Mutations in a nanobody designed against a Granulosicoccus DUF427 protein

The target was a DUF427 domain-containing protein from Granulosicoccus: MTIRMRESYRVIVADRYLSTRFIDDVVEVLWGNHVVIETDYALRLLEGDRTPVTYVPINEITGATLQVSDTAYNCRWKGAARYYDVHLSNGEVVLDGAWAYPEAPDELALLRKQIAFDTEQFSEIFTSKRGGVNEQIG

The starting nanobody, numbered sequentially like the target, was: EVQLVESGGGLVQPGGSLRLSCAASDYTFSSYVMGWYRQAPGKGREFVAAITTSGNTRYADSVKGRFTISRDNSKNTVYLQMNSLRAEDTAVYYCAARDFDSSGYYYWGQGTQVTVSS

Folding the sequences together gives this model.
């Protein structure tokens, strides 16, 4: 049985301050006008002074399929990244368009089933469940 | 900590060419998305080009077909080959780097001046 956790965590991993927080909004990730995922279970990673990164549940992707790429990246604090080419259902392919941390350390275990999309290529829309105000970040 | 040093700027006539270089000080260079940005006097900083860790490239529409970004991971260096230069290309050019798992560029060089004037 999979339980959807919604607790926020704030940790120091080695010499970097990291924190995860679930977003209450519905989050859409898009390629142009093509919706890749719509979810109410998005996670925001804050990492030192860096711009927060949105992670979404990998098992809720509906507008694309993922192919693991040869690209390697090893984060000192989050562990080995897994990069993906994003194959949109309209036939387009975004090389190295997304990444995940399936082996994130226990302090960051919430990342293990989540994926982030490259916001230089994809856009993100946040929709409030209260008040109906749409906001676009990215 | 990443330090980025640009070189290769200068004065050039319209239609001329320049090649910018950006040397990085970090052993993890191959893990960065590298980019070039530029800022003309009185204007905001604008995107010029980016190259991913796997070599995929993107360009601003204003430079497509004239500029080429490339990288040499063995030398920790990114290049911007600028051909068919125009007066409107005059700017300070900045090298930038970001981790592949980030949504923004965190490392910037001090810039190199490119002036296109007859």
């Amino acid at each position: 049985m999979t339980i959807r956790m919604r607790e926020s965590y704030r940790v120091i991993v080695a010499d970097r301050y990291l924190s995860t927080r679930f977003i209450d909004d519905v989050v859409e990730v898009l390629w142009g006008n093509h919706v890749v995922i719509e979810t109410d279970y998005a996670l925001r990673l804050l990492e030192g002074d860096r711009t927060p990164v949105t992670y979404v549940p990998i098992n809720e992707i509906t507008g694309a399929t993922l192919q693991v790429s040869d690209t390697a990246y090893n984060c000192r604090w989050k562990g080995a990244a897994r990069y993906y080419d994003v194959h949109l259902s309209n036939g387009e392919v975004v090389l190295d368009g997304a990444w995940a941390y399936p082996e994130a350390p226990d302090e960051l275990a919430l990342l293990r089933k989540q994926i982030a999309f490259d916001t230089e290529q994809f856009s993100e829309i946040f929709t409030s469940k209260r008040g109906g105000v749409n906001e676009q970040i990215g | 900590e990443v330090q980025l040093v640009e070189s290769g700027g200068g004065l050039v006539q319209p239609g001329g060419s320049l090649r910018l270089s950006c040397a990085a000080s970090d052993y993890t260079f191959s893990s960065y998305v590298m980019g070039w940005y530029r800022q003309a006097p009185g204007k905001g900083r604008e995107f010029v080009a980016a190259i991913t860790t796997s070599g995929n490239t993107r360009y601003a529409d204003s430079v497509k077909g004239r500029f080429t970004i490339s990288r040499d991971n063995s030398k920790n260096t990114v290049y911007l080959q600028m051909n068919s230069l125009r007066a409107e290309d005059t700017a300070v050019y900045y090298c930038a780097a970001r981790d592949f798992d980030s949504s923004g560029y965190y490392y910037w060089g001090q810039g190199t001046q490119v002036t296109v004037s007859s």

All structures and binding changes described here were predicted by computation rather than measured.

Round 1 introduced S103Y in the binder's CDR3, where the serine grazed target T51, P52, V53 and T119. Predicted binding was severely impaired. The model could not place the variant reliably, so its contacts were unknown, although the site may have lacked room for a ring.

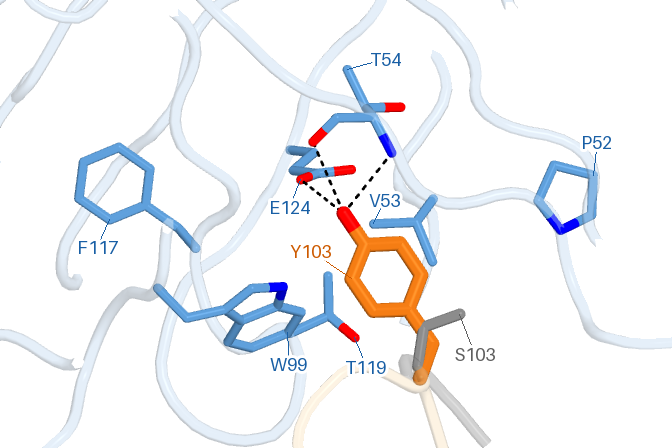
S103Y near target V53, W99 and T119, with the old side chain gray, the new one orange and target residues blue. In every panel, a dashed line is a polar contact in that particular model; the text counts only contacts that most of the models share.

Round 2 tested F100Y in CDR3. The phenylalanine lay against target T71, Y83 and D96, with a backbone hydrogen bond to Y83. Modelled binding was worse than that of the incumbent, still the starting design. No dependable structure emerged to explain the cost of the added hydroxyl.

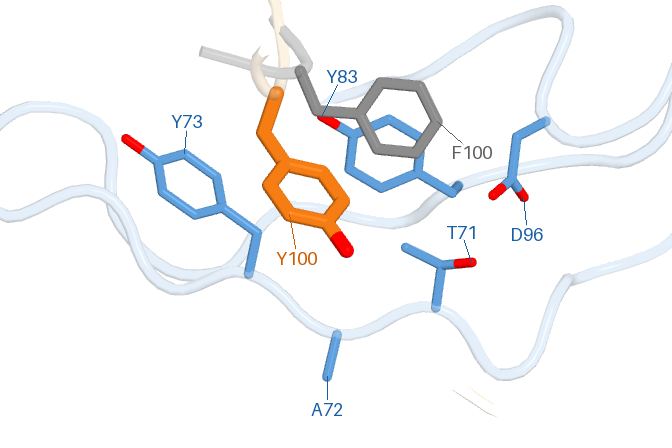
F100Y beside target T71, Y73, Y83 and D96.

Round 3 made T53I in CDR2, at a threonine that only brushed target T71. The mutation appeared to boost predicted binding and was carried forward. Isoleucine packed against T71, suggesting that a larger nonpolar side chain fitted this loop better, although binder D101 lost its contact with target Y73 and its backbone hydrogen bond to Y83.

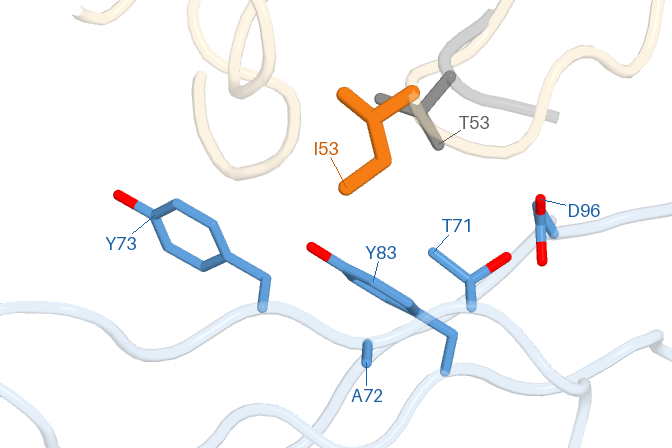
T53I beside target T71, Y73 and Y83.

Round 4 tried R58Y in CDR2, where the arginine formed a salt bridge with target E120 and rested on Q121. The variant was predicted to associate far less readily than the incumbent. Tyrosine instead hydrogen-bonded to the backbone of target L95, probably a poor exchange for the hold on E120, against which binder R98 also stopped packing.

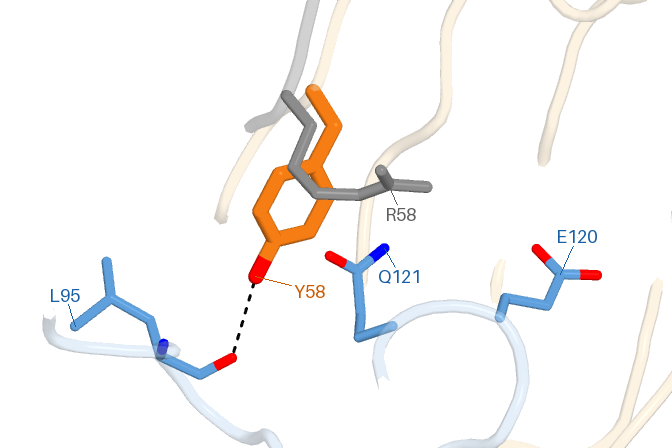
R58Y with target L95, E120 and Q121.

Round 5 replaced the same arginine, the partner of target E120 and Q121, through R58H. Relative to the incumbent, this seemed to disfavor complex formation in the model. Histidine only skimmed target L95 and Q121 and was presumably too short to engage E120.

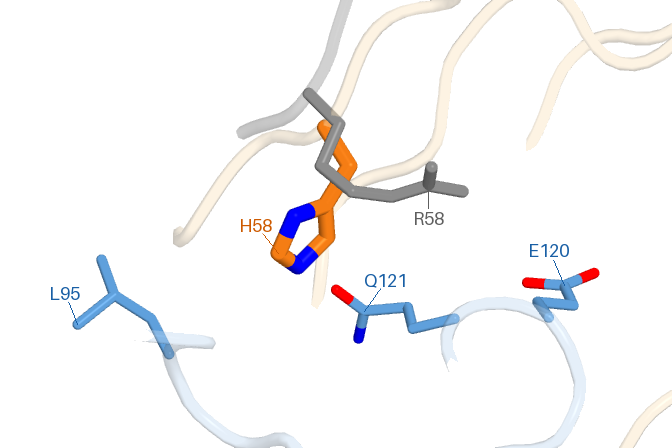
R58H with target L95, E120 and Q121.

Round 6, R58G, removed the side chain that reached target E120 and Q121 altogether. Computed binding was greatly impaired. No reliable arrangement was found, but glycine could not have supplied the arginine's salt bridge.

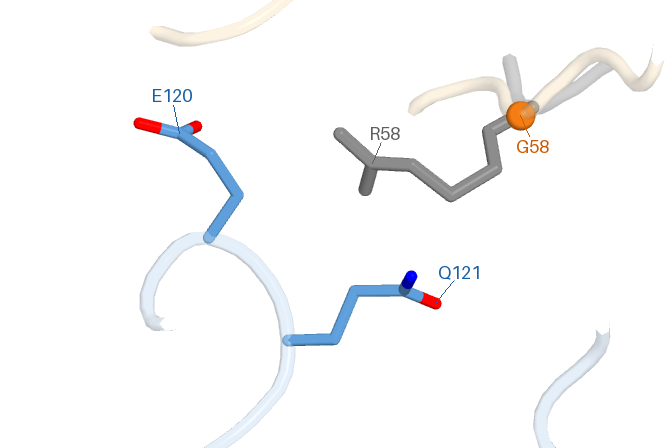
R58G with target E120 and Q121.

Round 7 repeated F100Y, now alongside I53, with the phenylalanine resting on target Y73 and Y83. Predicted binding was worse than the incumbent's. Tyrosine kept these partners and added contact with target A81 and a backbone hydrogen bond to Y83. Losses elsewhere, including binder N56 against target L95 and binder R98 against target E120, may have outweighed the gains.

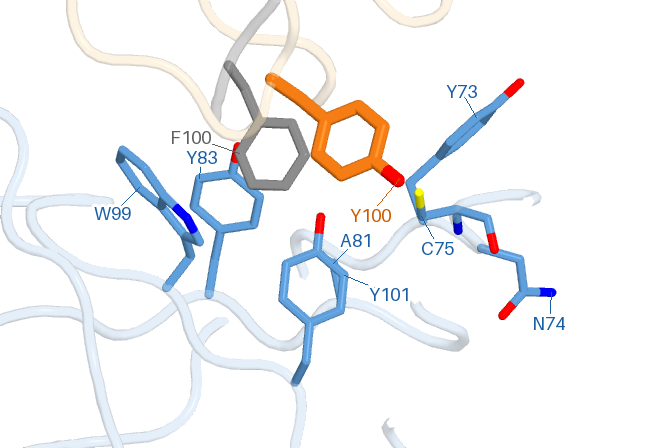
F100Y among target Y73, A81 and Y83.

Round 8 applied I53H to the CDR2 isoleucine lying on target T71. The mutation appeared to compromise modelled binding. Histidine contacted target T71 and A72, but neighboring binder S54 lost its hydrogen bond to target D96. The polar ring may have suited this spot less well than an aliphatic side chain.

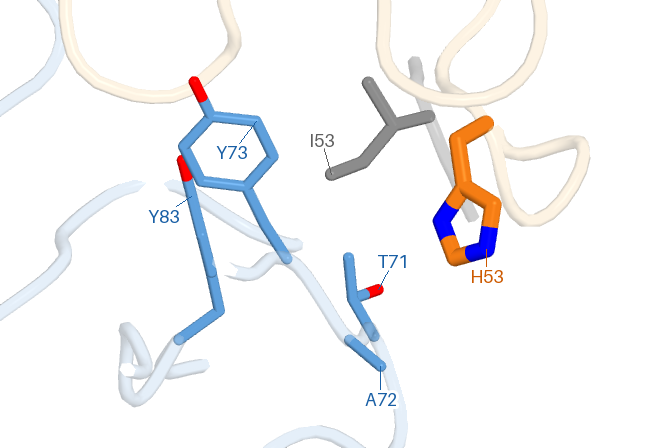
I53H beside target T71 and A72.

Round 9 combined S31T and V33I in CDR1. Binder S31 touched target Y73, while V33 had no persistent partner. The variant was expected to associate about as readily as the incumbent and was not retained. Threonine still met Y73 and isoleucine made no lasting contact, so the extra carbons apparently added little.

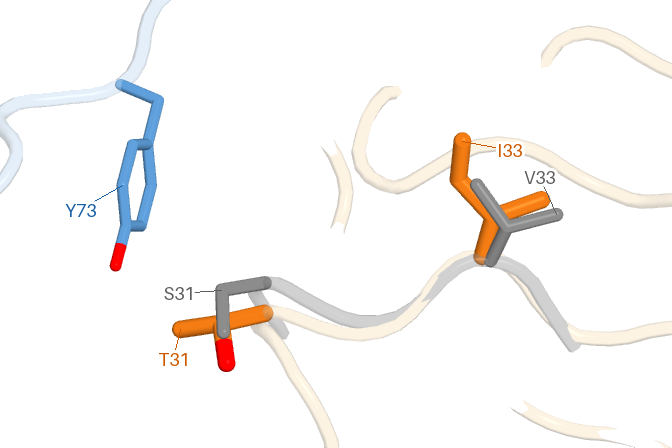
S31T and V33I with target Y73.

Round 10 paired S54G in CDR2 with G104E in CDR3. The serine hydrogen-bonded to target T71 and D96, and the glycine lightly touched target T119. The pair was predicted to favor complex formation, and both mutations joined the incumbent. Binder E104 packed against and hydrogen-bonded to target T51, while G54 scarcely reached the target. New hydrogen bonds also linked binder T52 to target D96 and binder S103 to target D118. Neither mutation was tested alone, so neither could be given the credit.

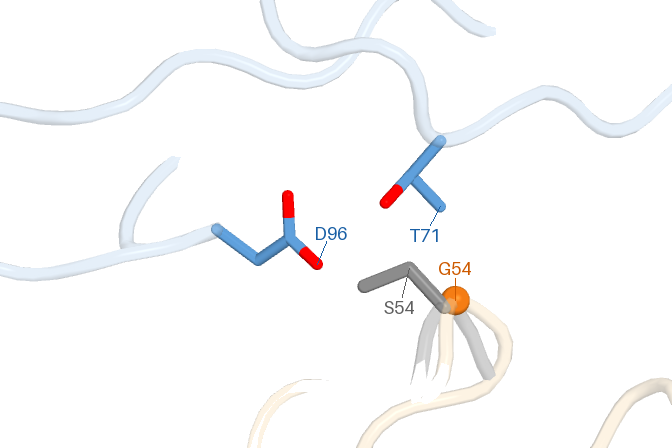
S54G beside target T71 and D96.

Round 11 introduced G54Y at the new glycine, which had only glancing contact with target T71. Predicted binding was strongly impaired. Tyrosine lay against T71, but the hydrogen bond from binder T52 to target D96 disappeared. A bulky residue here may have distorted the fit of CDR2.

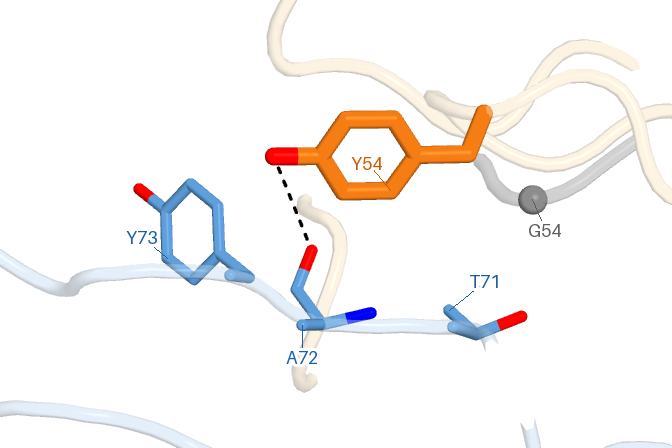
G54Y beside target T71, A72 and Y73.

Round 12 returned to R58Y, with the arginine now packed against target E120 and Q121 and still salt-bridged to E120. Computed binding was better than that of the incumbent, and the mutation was kept. Tyrosine preserved the packing and hydrogen-bonded to target D118 and E120, unlike in round 4. The intervening S54G and G104E mutations had probably shifted the interface enough to bring these carboxylates within reach of the hydroxyl.

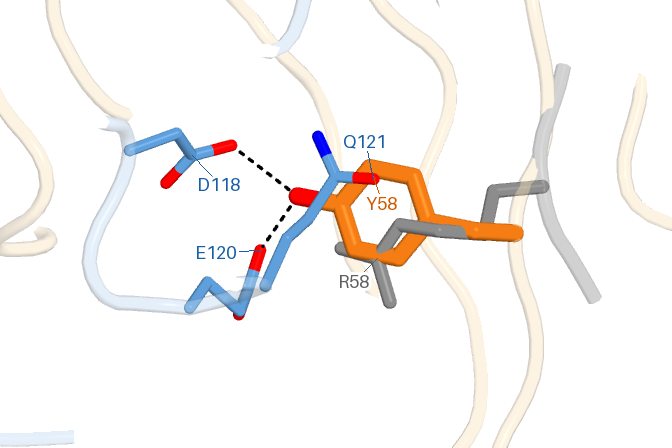
R58Y with target D118, E120 and Q121.

Round 13 tested T52E in CDR2, where the threonine touched and hydrogen-bonded to target D96. The mutation appeared to compromise predicted binding severely. Glutamate lost those contacts and sat near target D118, which no longer bonded to binder Y58. Repulsion from this acidic patch was the likely cause.

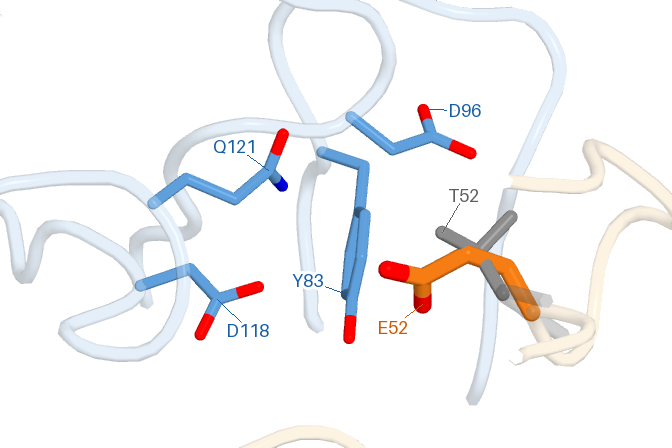
T52E near target D96, D118 and Q121.

Round 14 changed the same partner of target D96 through T52H. The variant was modelled to associate about as readily as the incumbent, which kept its threonine. Histidine rested on D96 without the hydrogen bond, and binder F100 gained contact with target C75. That bond therefore seemed dispensable when packing remained and no negative charge was added.

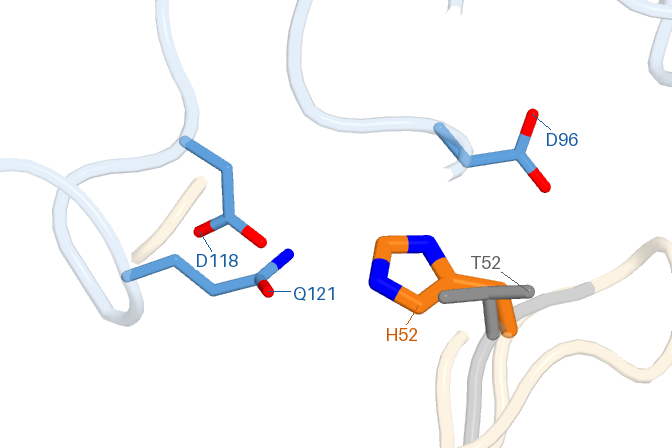
T52H near target D96, D118 and Q121.

Round 15 made Y105D in CDR3, at a tyrosine that lay against target E120 and hydrogen-bonded to it. The change was predicted to disfavor complex formation strongly. Aspartate turned to target R50 and T51, while binder F47 lost contact with target E120 and binder Y58 lost its bonds to target D118 and E120. The new contacts apparently could not offset this disruption around E120.

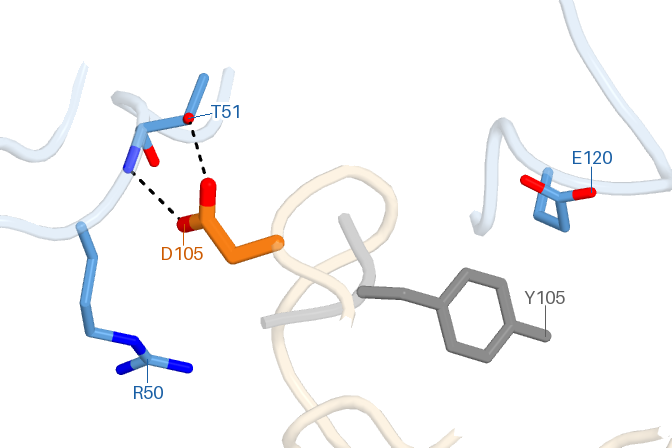
Y105D with target R50, T51 and E120.

Round 16 tried F100L. The phenylalanine sat against target Y73, A81 and Y83, with a backbone hydrogen bond to Y83. Modelled binding was impaired. Leucine still touched the target tyrosines but lost A81 and the hydrogen bond, and binder I53 parted from target Y83. A flat aromatic ring probably filled this site better.

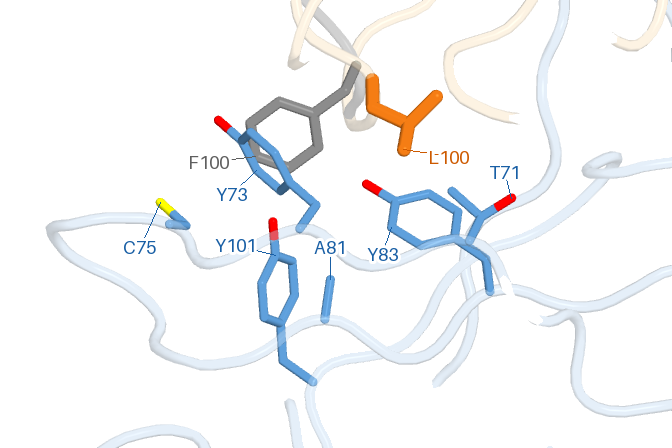
F100L among target Y73, A81 and Y83.

Round 17 introduced D99E in CDR3, where the aspartate formed a salt bridge with target R50. Predicted binding was on par with that of the incumbent, which stayed unchanged. Glutamate kept the bridge, suggesting that charge mattered more than length.

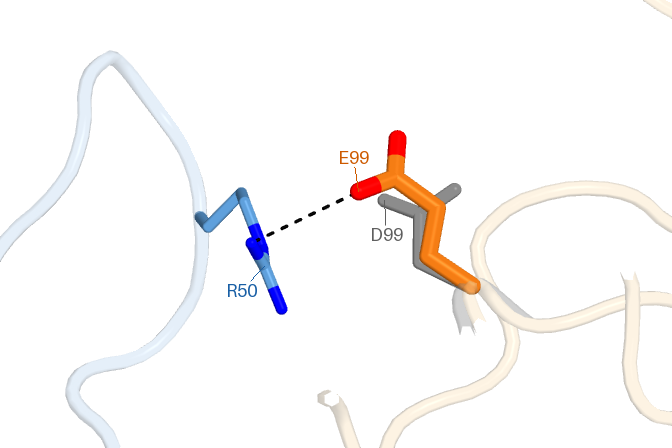
D99E with target R50.

The best design carried T53I, S54G, R58Y and G104E and was predicted, with a confidently modelled interface, to bind far better than the starting nanobody: EVQLVESGGGLVQPGGSLRLSCAASDYTFSSYVMGWYRQAPGKGREFVAAITIGGNTYYADSVKGRFTISRDNSKNTVYLQMNSLRAEDTAVYYCAARDFDSSEYYYWGQGTQVTVSS

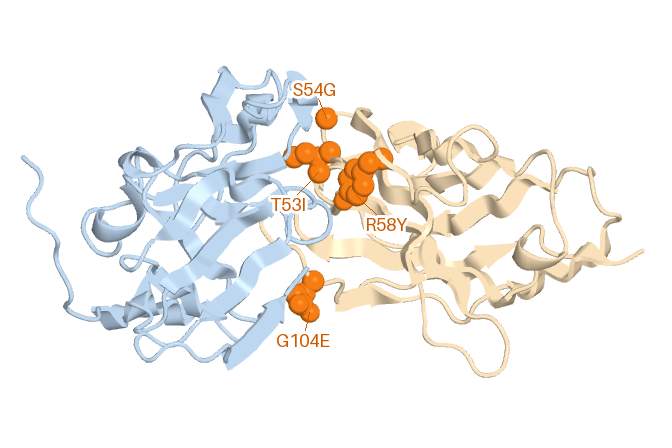
The whole final complex, with the target pale blue, the binder pale orange and the mutated side chains as orange spheres.

Overall, the predictions favored a binder that surrounded target D118 and E120 with hydrogen-bond donors and positive charge. Binder R98 supplied salt bridges, and Y58, S103, Y105 and framework Y37 supplied hydrogen bonds, with framework F47 packed alongside. Tyrosine surpassed arginine at position 58 only once S54G and G104E were present. The target's basic R50 and K78 were met by acidic binder residues, D101 and either aspartate or glutamate at 99, while binder E104 and Y106 contacted target T51.

Against target T71, Y73 and Y83, the model preferred nonpolar packing from phenylalanine at binder position 100 and isoleucine at 53, with a small residue at 54. Threonine or histidine suited binder position 52, opposite target D96. The predictions argued against acidic side chains at binder positions 52 and 105, tyrosine at 54 and 103, histidine at 53, histidine or glycine at 58, and tyrosine or leucine at 100.